The target is a DUF177 domain-containing protein from Limisphaerales.

Target sequence: MKPLQVSLERLVREEVRLAGTLTAEELELETRDAMIAVAGPLRYAFQVTRVTNDLLLEGRLEIELDCTCVRCLRPVRHRVLLEDWRCVVPLTGPERVIPEGDVVDLTPYVRDDILLAFPLHPLCEPGCPGLLHSESGRAASTGFQEGWGAPSVWSKLDELNLE

Starting minibinder: QQFFYVGSRRVRRFLLRLLLEVLAGGVSEEEVEELEQLIKEYLKWKQLMIEEVIELKKKEEEEKKKKKKKKKKKKKKKQ

Every structure here is computed, and every effect reflects how a model rates the predicted interface, with nothing measured.

## Design 1

What happens when the binder changes S to V at position 8, F to A at 14 and E to A at 31? S8 hydrogen-bonds to target E95, F14 rests against target L157, L160 and L162, and E31 has no stable partner.

The prediction is essentially unchanged, so the starting design stays. V8 bonds to target E95 through the backbone, which may make the serine hydroxyl dispensable. A14 keeps only target L157.

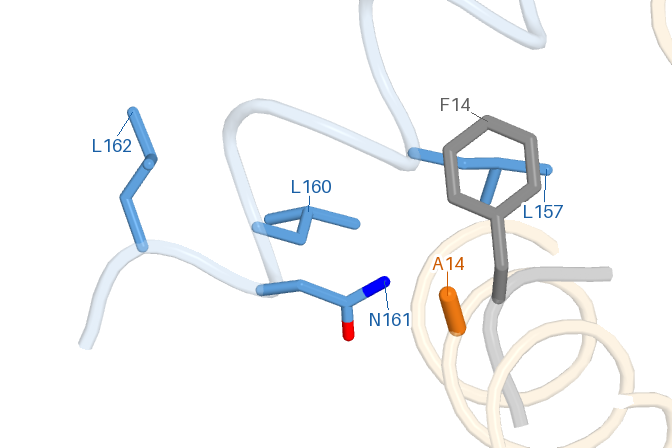
F to A at binder position 14, with the old side chain gray, the new one orange, and target L157, L160 and L162 blue. The close-ups each come from a single predicted structure, whose polar contacts are dashed; a bond that most other predictions lack is treated as absent in the text.

## Design 2

What about E to Y at position 21, V to L at 27 and E to A at 29? E21 grazes target K156, E29 grazes target R71 and H121, and the loop residue V27 makes no lasting contact.

The design finishes level in silico. L27 reaches target K156 while binder L35 loses target L120, possibly an even trade.

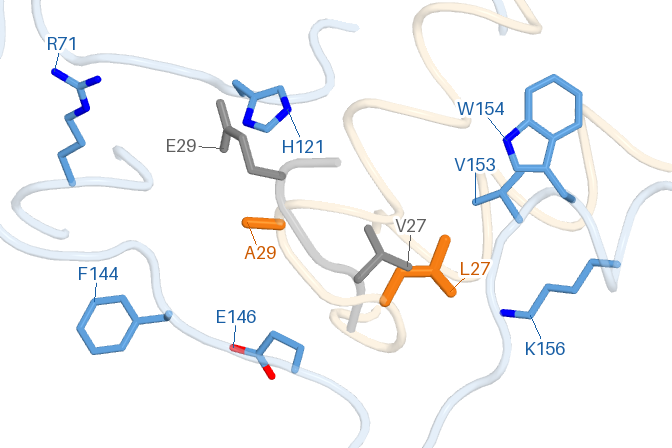
V to L at binder position 27 and E to A at 29, with target H121, F144 and K156.

## Design 3

How do R to Q at position 12, L to F at 20 and L to Q at 56 fare? In the first helix, R12 forms a salt bridge with target D112 and L20 touches target L115. In the second, L56 brushes target V51 and T52.

The modelled interface improves, making this the best design so far. In a shifted pose, Q12 hydrogen-bonds to target D113 and touches target L116, F20 keeps target L115, and Q56 settles against target V51. Binder R9 takes over the salt bridge, so engaging both aspartates may help, though no mutation is tested alone.

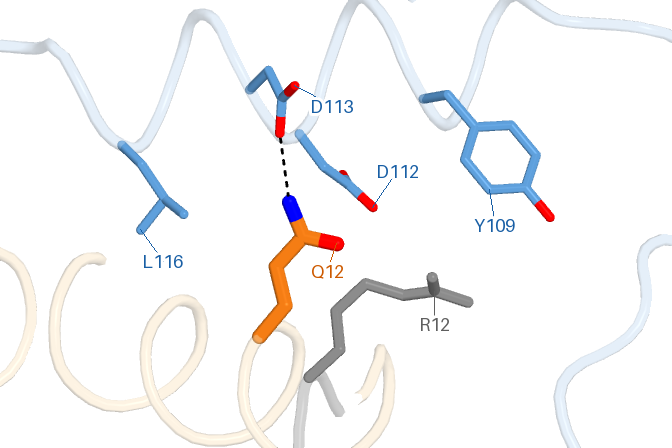
R to Q at binder position 12, with target D112, D113 and L116.

## Design 4

With those three carried forward, what follows from L to M at position 18, L to A at 23 and I to V at 54? L18 grazes target V153, L23 contacts target I36, and I54 contacts target R86.

The result is a predicted loss. M18 brushes target K156, V54 adds target L56, and A23 exchanges target I36 for D33. Binder L35 also loses target L120, so thinner hydrophobic packing may be responsible.

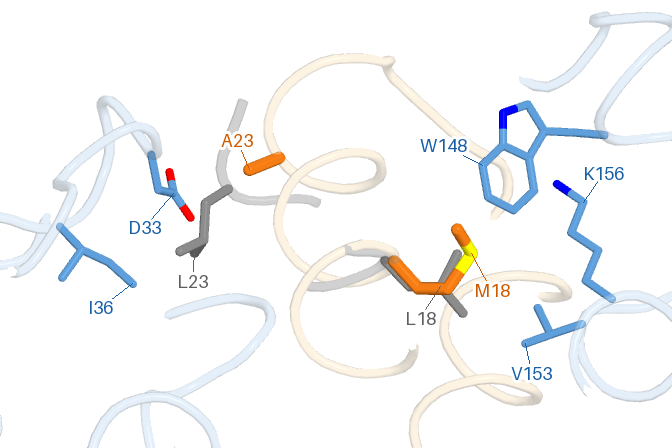
L to A at binder position 23 and L to M at 18, with target D33, I36, V153 and K156.

## Design 5

What comes of R to W at position 10, L to E at 18 and E to A at 41? R10 hydrogen-bonds to the backbone of target L160 and touches target L162, L18 skims target V153, and E41 has no partner.

This design underperforms in silico. W10 and A41 only graze target E95 and W154, respectively, and E18 holds nothing. Losing the arginine's grip on the target's tail is one plausible cause.

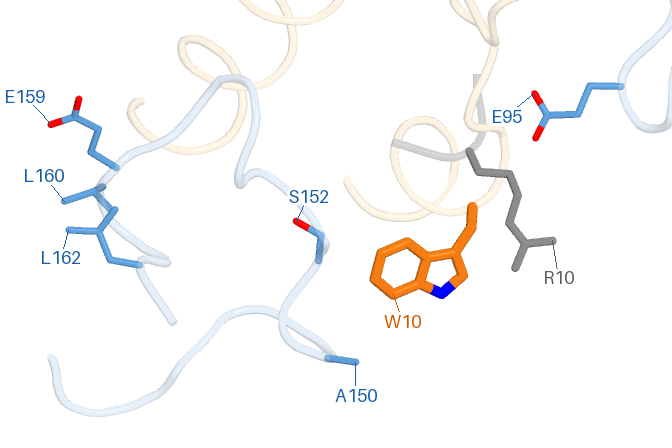
R to W at binder position 10, with target E95, L160 and L162.

## Design 6

How does the interface respond to F to Y at position 14, L to W at 19 and Q to N at 56? F14 now contacts target K156 and L160, L19 contacts target L115 and L120, and Q56 contacts target V51.

It deteriorates sharply in the model. Y14 disengages, the shorter N56 hardly reaches the target, and W19 meets target I36, F118 and L120. Binder V32 loses target L120, suggesting that the bulky indole crowds this patch.

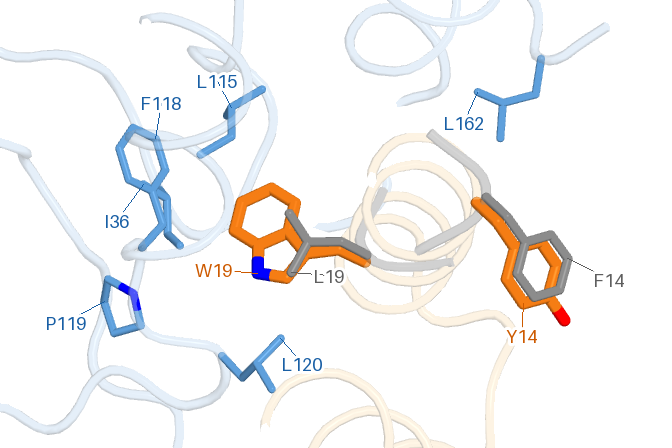
L to W at binder position 19 and F to Y at 14, with target I36, F118 and L120, and the old binder overlaid on the new pose.

## Design 7

Do Q to Y at position 2, V to M at 27 and V to T at 32 matter? Only V32 has stable contacts, with target L120 and H121.

There is no clear predicted gain or loss. T32, similar in shape to valine, keeps both contacts, and M27 makes none. Y2 gains target W154, L157 and D158, and the contacts do not explain why this brings no benefit.

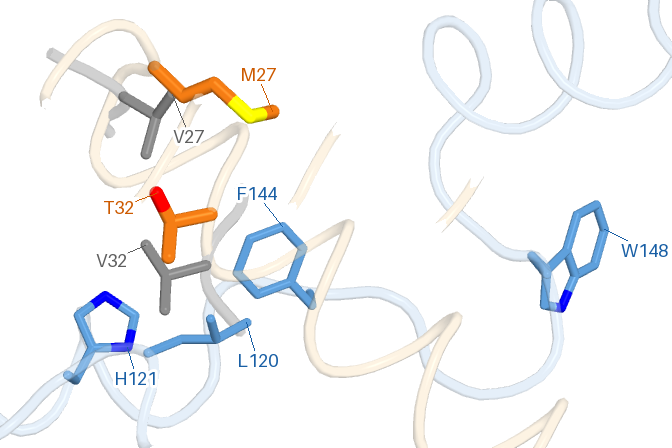
V to T at binder position 32 and V to M at 27, with target L120 and H121.

## Design 8

What is the effect of Y to R at position 5, R to K at 9 and I to Q at 54? Y5 has no partner, R9 pairs with target D112 and touches target Y109, and I54 leans on target R86.

Together they are predicted to diminish binding. R5 stays free, and Q54 adds hydrogen bonds to target E58 and R86. K9 moves to target E95, suggesting that lysine cannot replace arginine's broad, flat guanidinium group in the salt bridge.

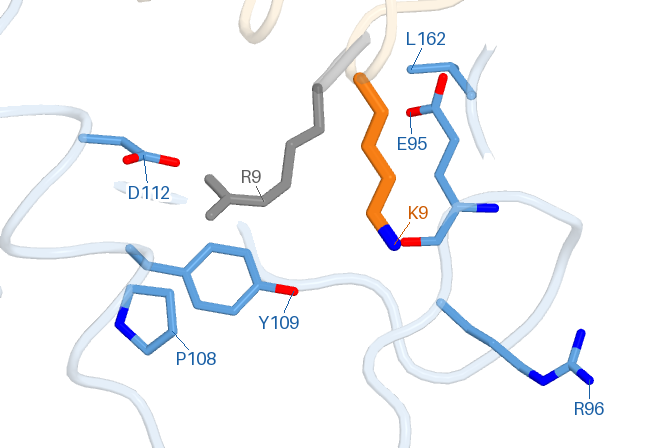
R to K at binder position 9, with target E95, Y109 and D112.

## Design 9

Where do F to A at position 14, E to A at 21 and S to D at 28 lead? Only F14 engages the target, at K156 and L160.

The design comes out behind in the prediction. None of the new residues holds the target, and the pose moves. Since A14 is tolerated in design 1, the cost may lie in its companions or the changed background.

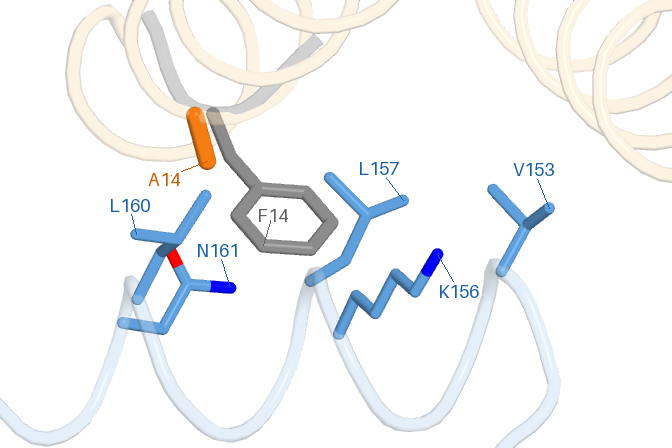
F to A at binder position 14, with target K156, L157 and L160.

## Design 10

What about R to Y at position 10, Q to A at 12 and L to F at 19? R10 holds target L160 and L162, Q12 holds target D113 and L116, and L19 lies against target L115 and L120.

The modelled interface deteriorates. In a shifted pose, Y10 disengages, A12 loses the hydrogen bond to target D113, and F19 swaps target L115 for F118. The missing polar contacts probably contribute.

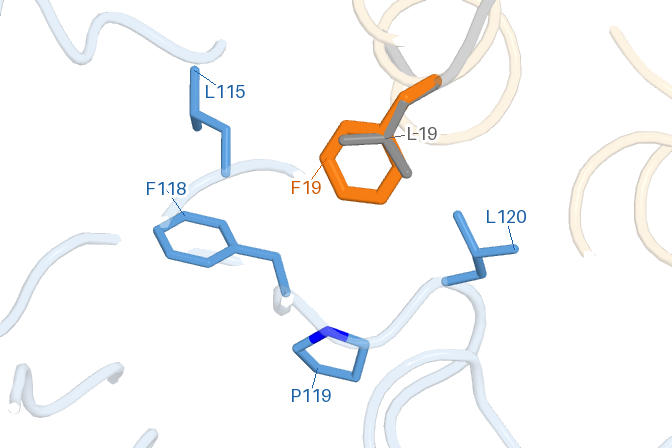
L to F at binder position 19, with target L115, F118 and L120, and the old binder overlaid on the new pose.

## Design 11

How do A to K at position 24, L to W at 35 and K to S at 57 compare? A24 grazes target D33, L35 contacts target L120, and K57 touches target V51 while pairing with target E58.

They bring a large predicted loss. The pose shifts, K24 and W35 find no partner, and S57 loses the salt bridge. Binder V32 and I39 lose target L120 and L116, respectively, perhaps because tryptophan fits poorly between them.

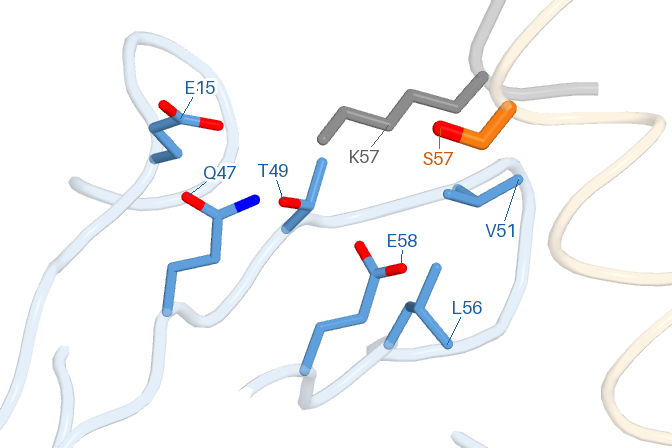
K to S at binder position 57, with target T49, V51 and E58.

## Design 12

What happens with Y to P at position 5, V to R at 27 and E to A at 31? None of the old residues holds the target.

The prediction hardly moves. P5 and A31 stay free, while R27 forms a salt bridge with target D33 and contacts target M35 and L120. Binder V22 and L23 lose hydrophobic contacts, which may cancel any benefit.

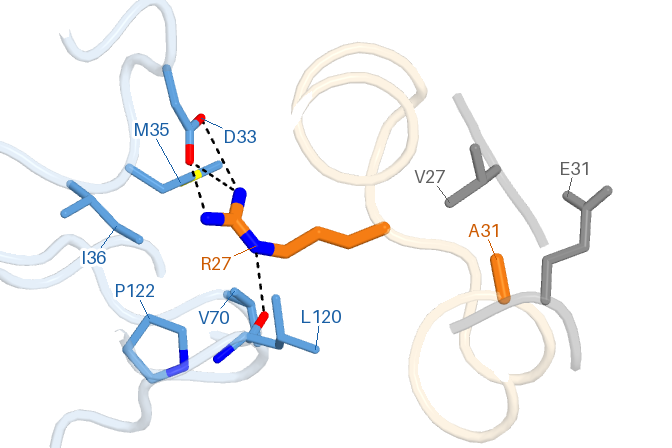
V to R at binder position 27 and E to A at 31, with target D33, M35 and L120, and the old binder overlaid on the new pose.

## Design 13

What results from R to Y at position 10, V to I at 11 and L to E at 38? R10 contacts target L160 and L162, V11 has no partner, and L38 rests on target W154.

The design underperforms in silico. The pose shifts, and none of the new residues makes stable contact. All three designs with an aromatic residue at position 10 fall behind, hinting that arginine suits it better.

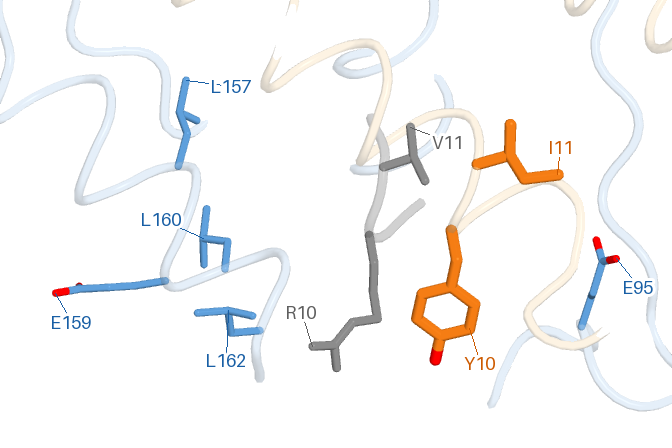
R to Y at binder position 10 and V to I at 11, with target E95, L160 and L162.

## Design 14

How do L to Y at position 23, L to M at 38 and I to R at 50 fare? L23 touches target I36, L38 touches target W154, and I50 touches target R86 and V88.

They come out far behind in the prediction. Y23 adds target A34 and P119, and R50 keeps its partners, but M38 disengages and binder V22 and L35 lose target L120. Disturbed packing, or a positive charge beside target R86, could be the cause.

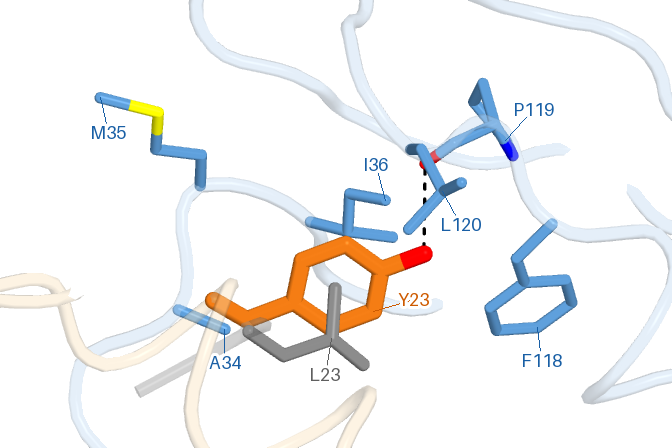
L to Y at binder position 23, with target A34, I36 and P119.

## Design 15

What comes of V to D at position 6, V to R at 27 and K to R at 46? Neither valine has a stable partner, and K46 forms a salt bridge with target D113.

The combination is predicted to boost binding and becomes the best design so far. D6 meets target P94, and R27 merely brushes target W148. R46 keeps the salt bridge and adds a hydrogen bond to the backbone of target R86. Arginine's ability to link both sites may help, although its contribution is not isolated.

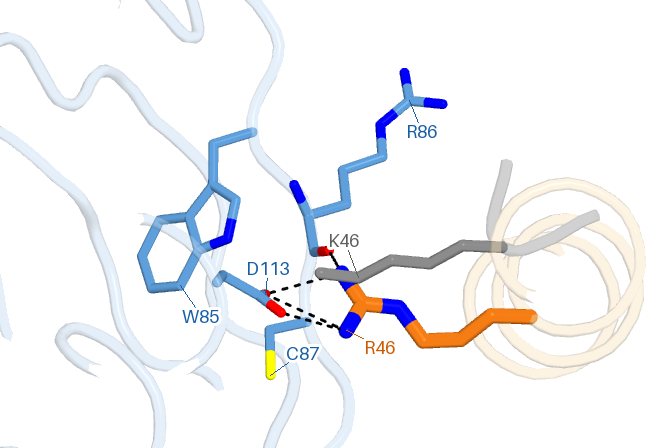
K to R at binder position 46, with target R86 and D113.

## Design 16

On that background, what do L to Q at position 19, L to A at 23 and Q to R at 37 do? L19 contacts target L115 and L120, L23 contacts target I36, and Q37 is free.

The design roughly ties in silico. In a shifted pose, Q19 keeps only target L120, A23 meets target D33, and R37 stays free. Binder R27 gains a salt bridge with target D33, possibly offsetting the lost packing.

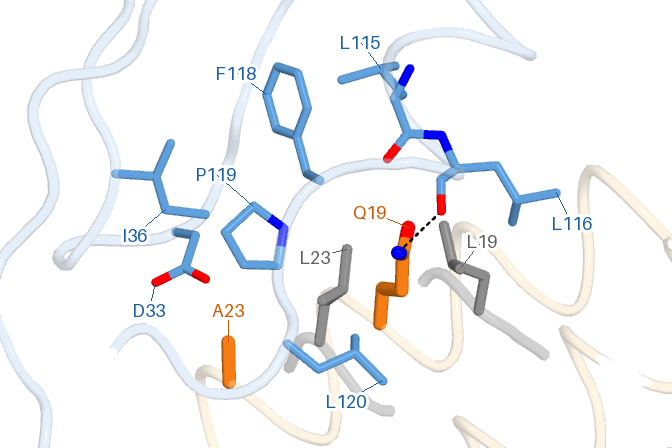
L to Q at binder position 19 and L to A at 23, with target D33, I36, L115 and L120.

## Design 17

What follows from R to K at position 9, E to P at 33 and L to E at 35? R9 engages target E95, Y109 and D112, E33 has no partner, and L35 lies against target L120.

The predicted loss is large. The binder adopts a different pose in which none of the three holds the target. Proline may disrupt the second helix, glutamate is ill suited to a hydrophobic patch, and lysine again lacks the salt bridge.

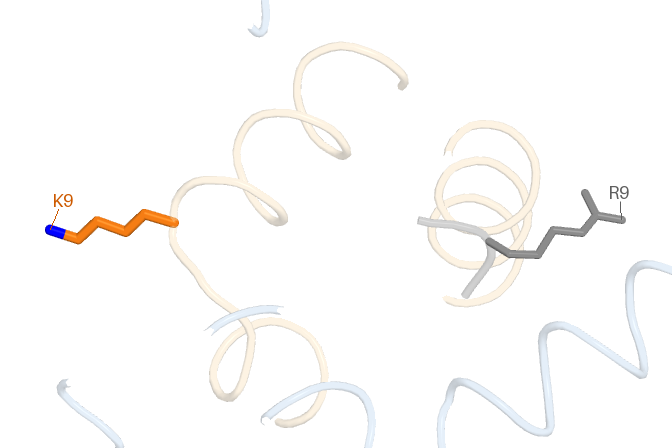
R to K at binder position 9, with the old binder overlaid on the new pose.

## What the predictions favor

The overall best is design 15, which also carries the mutations of design 3. It far outperforms the start in silico, and its interface is confidently predicted.

Final sequence: QQFFYDGSRRVQRFLLRLLFEVLAGGRSEEEVEELEQLIKEYLKWRQLMIEEVIEQKKKEEEEKKKKKKKKKKKKKKKQ

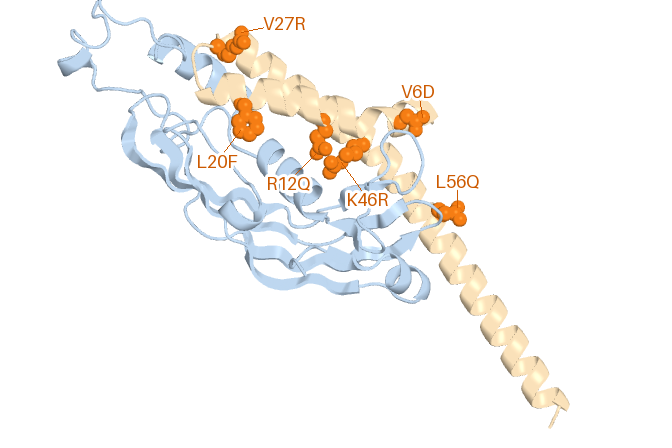
The final complex, with the target pale blue, the binder pale orange and side chains that differ from the start as orange spheres.

The predictions favor a hydrophobic face, with binder L16, L19, F20, L23, V32, L35, I39 and Y42 covering target I36, L115, L116 and L120. Binder I50, V53 and I54 extend it over the target's strands at V51, L56, R86 and V88.

Around this face, they favor polar partners for the target's acidic residues: arginine at binder position 9 for target D112, glutamine at 12 and arginine at 46 for target D113, and lysine at 57 for target E58.

Because the mutations come in groups, the warnings are tentative. The predictions disfavor aromatic residues at binder positions 10, 19, 23 and 35, lysine at 9, proline at 33, and charges replacing the hydrophobic residues at 18, 35, 38 and 50.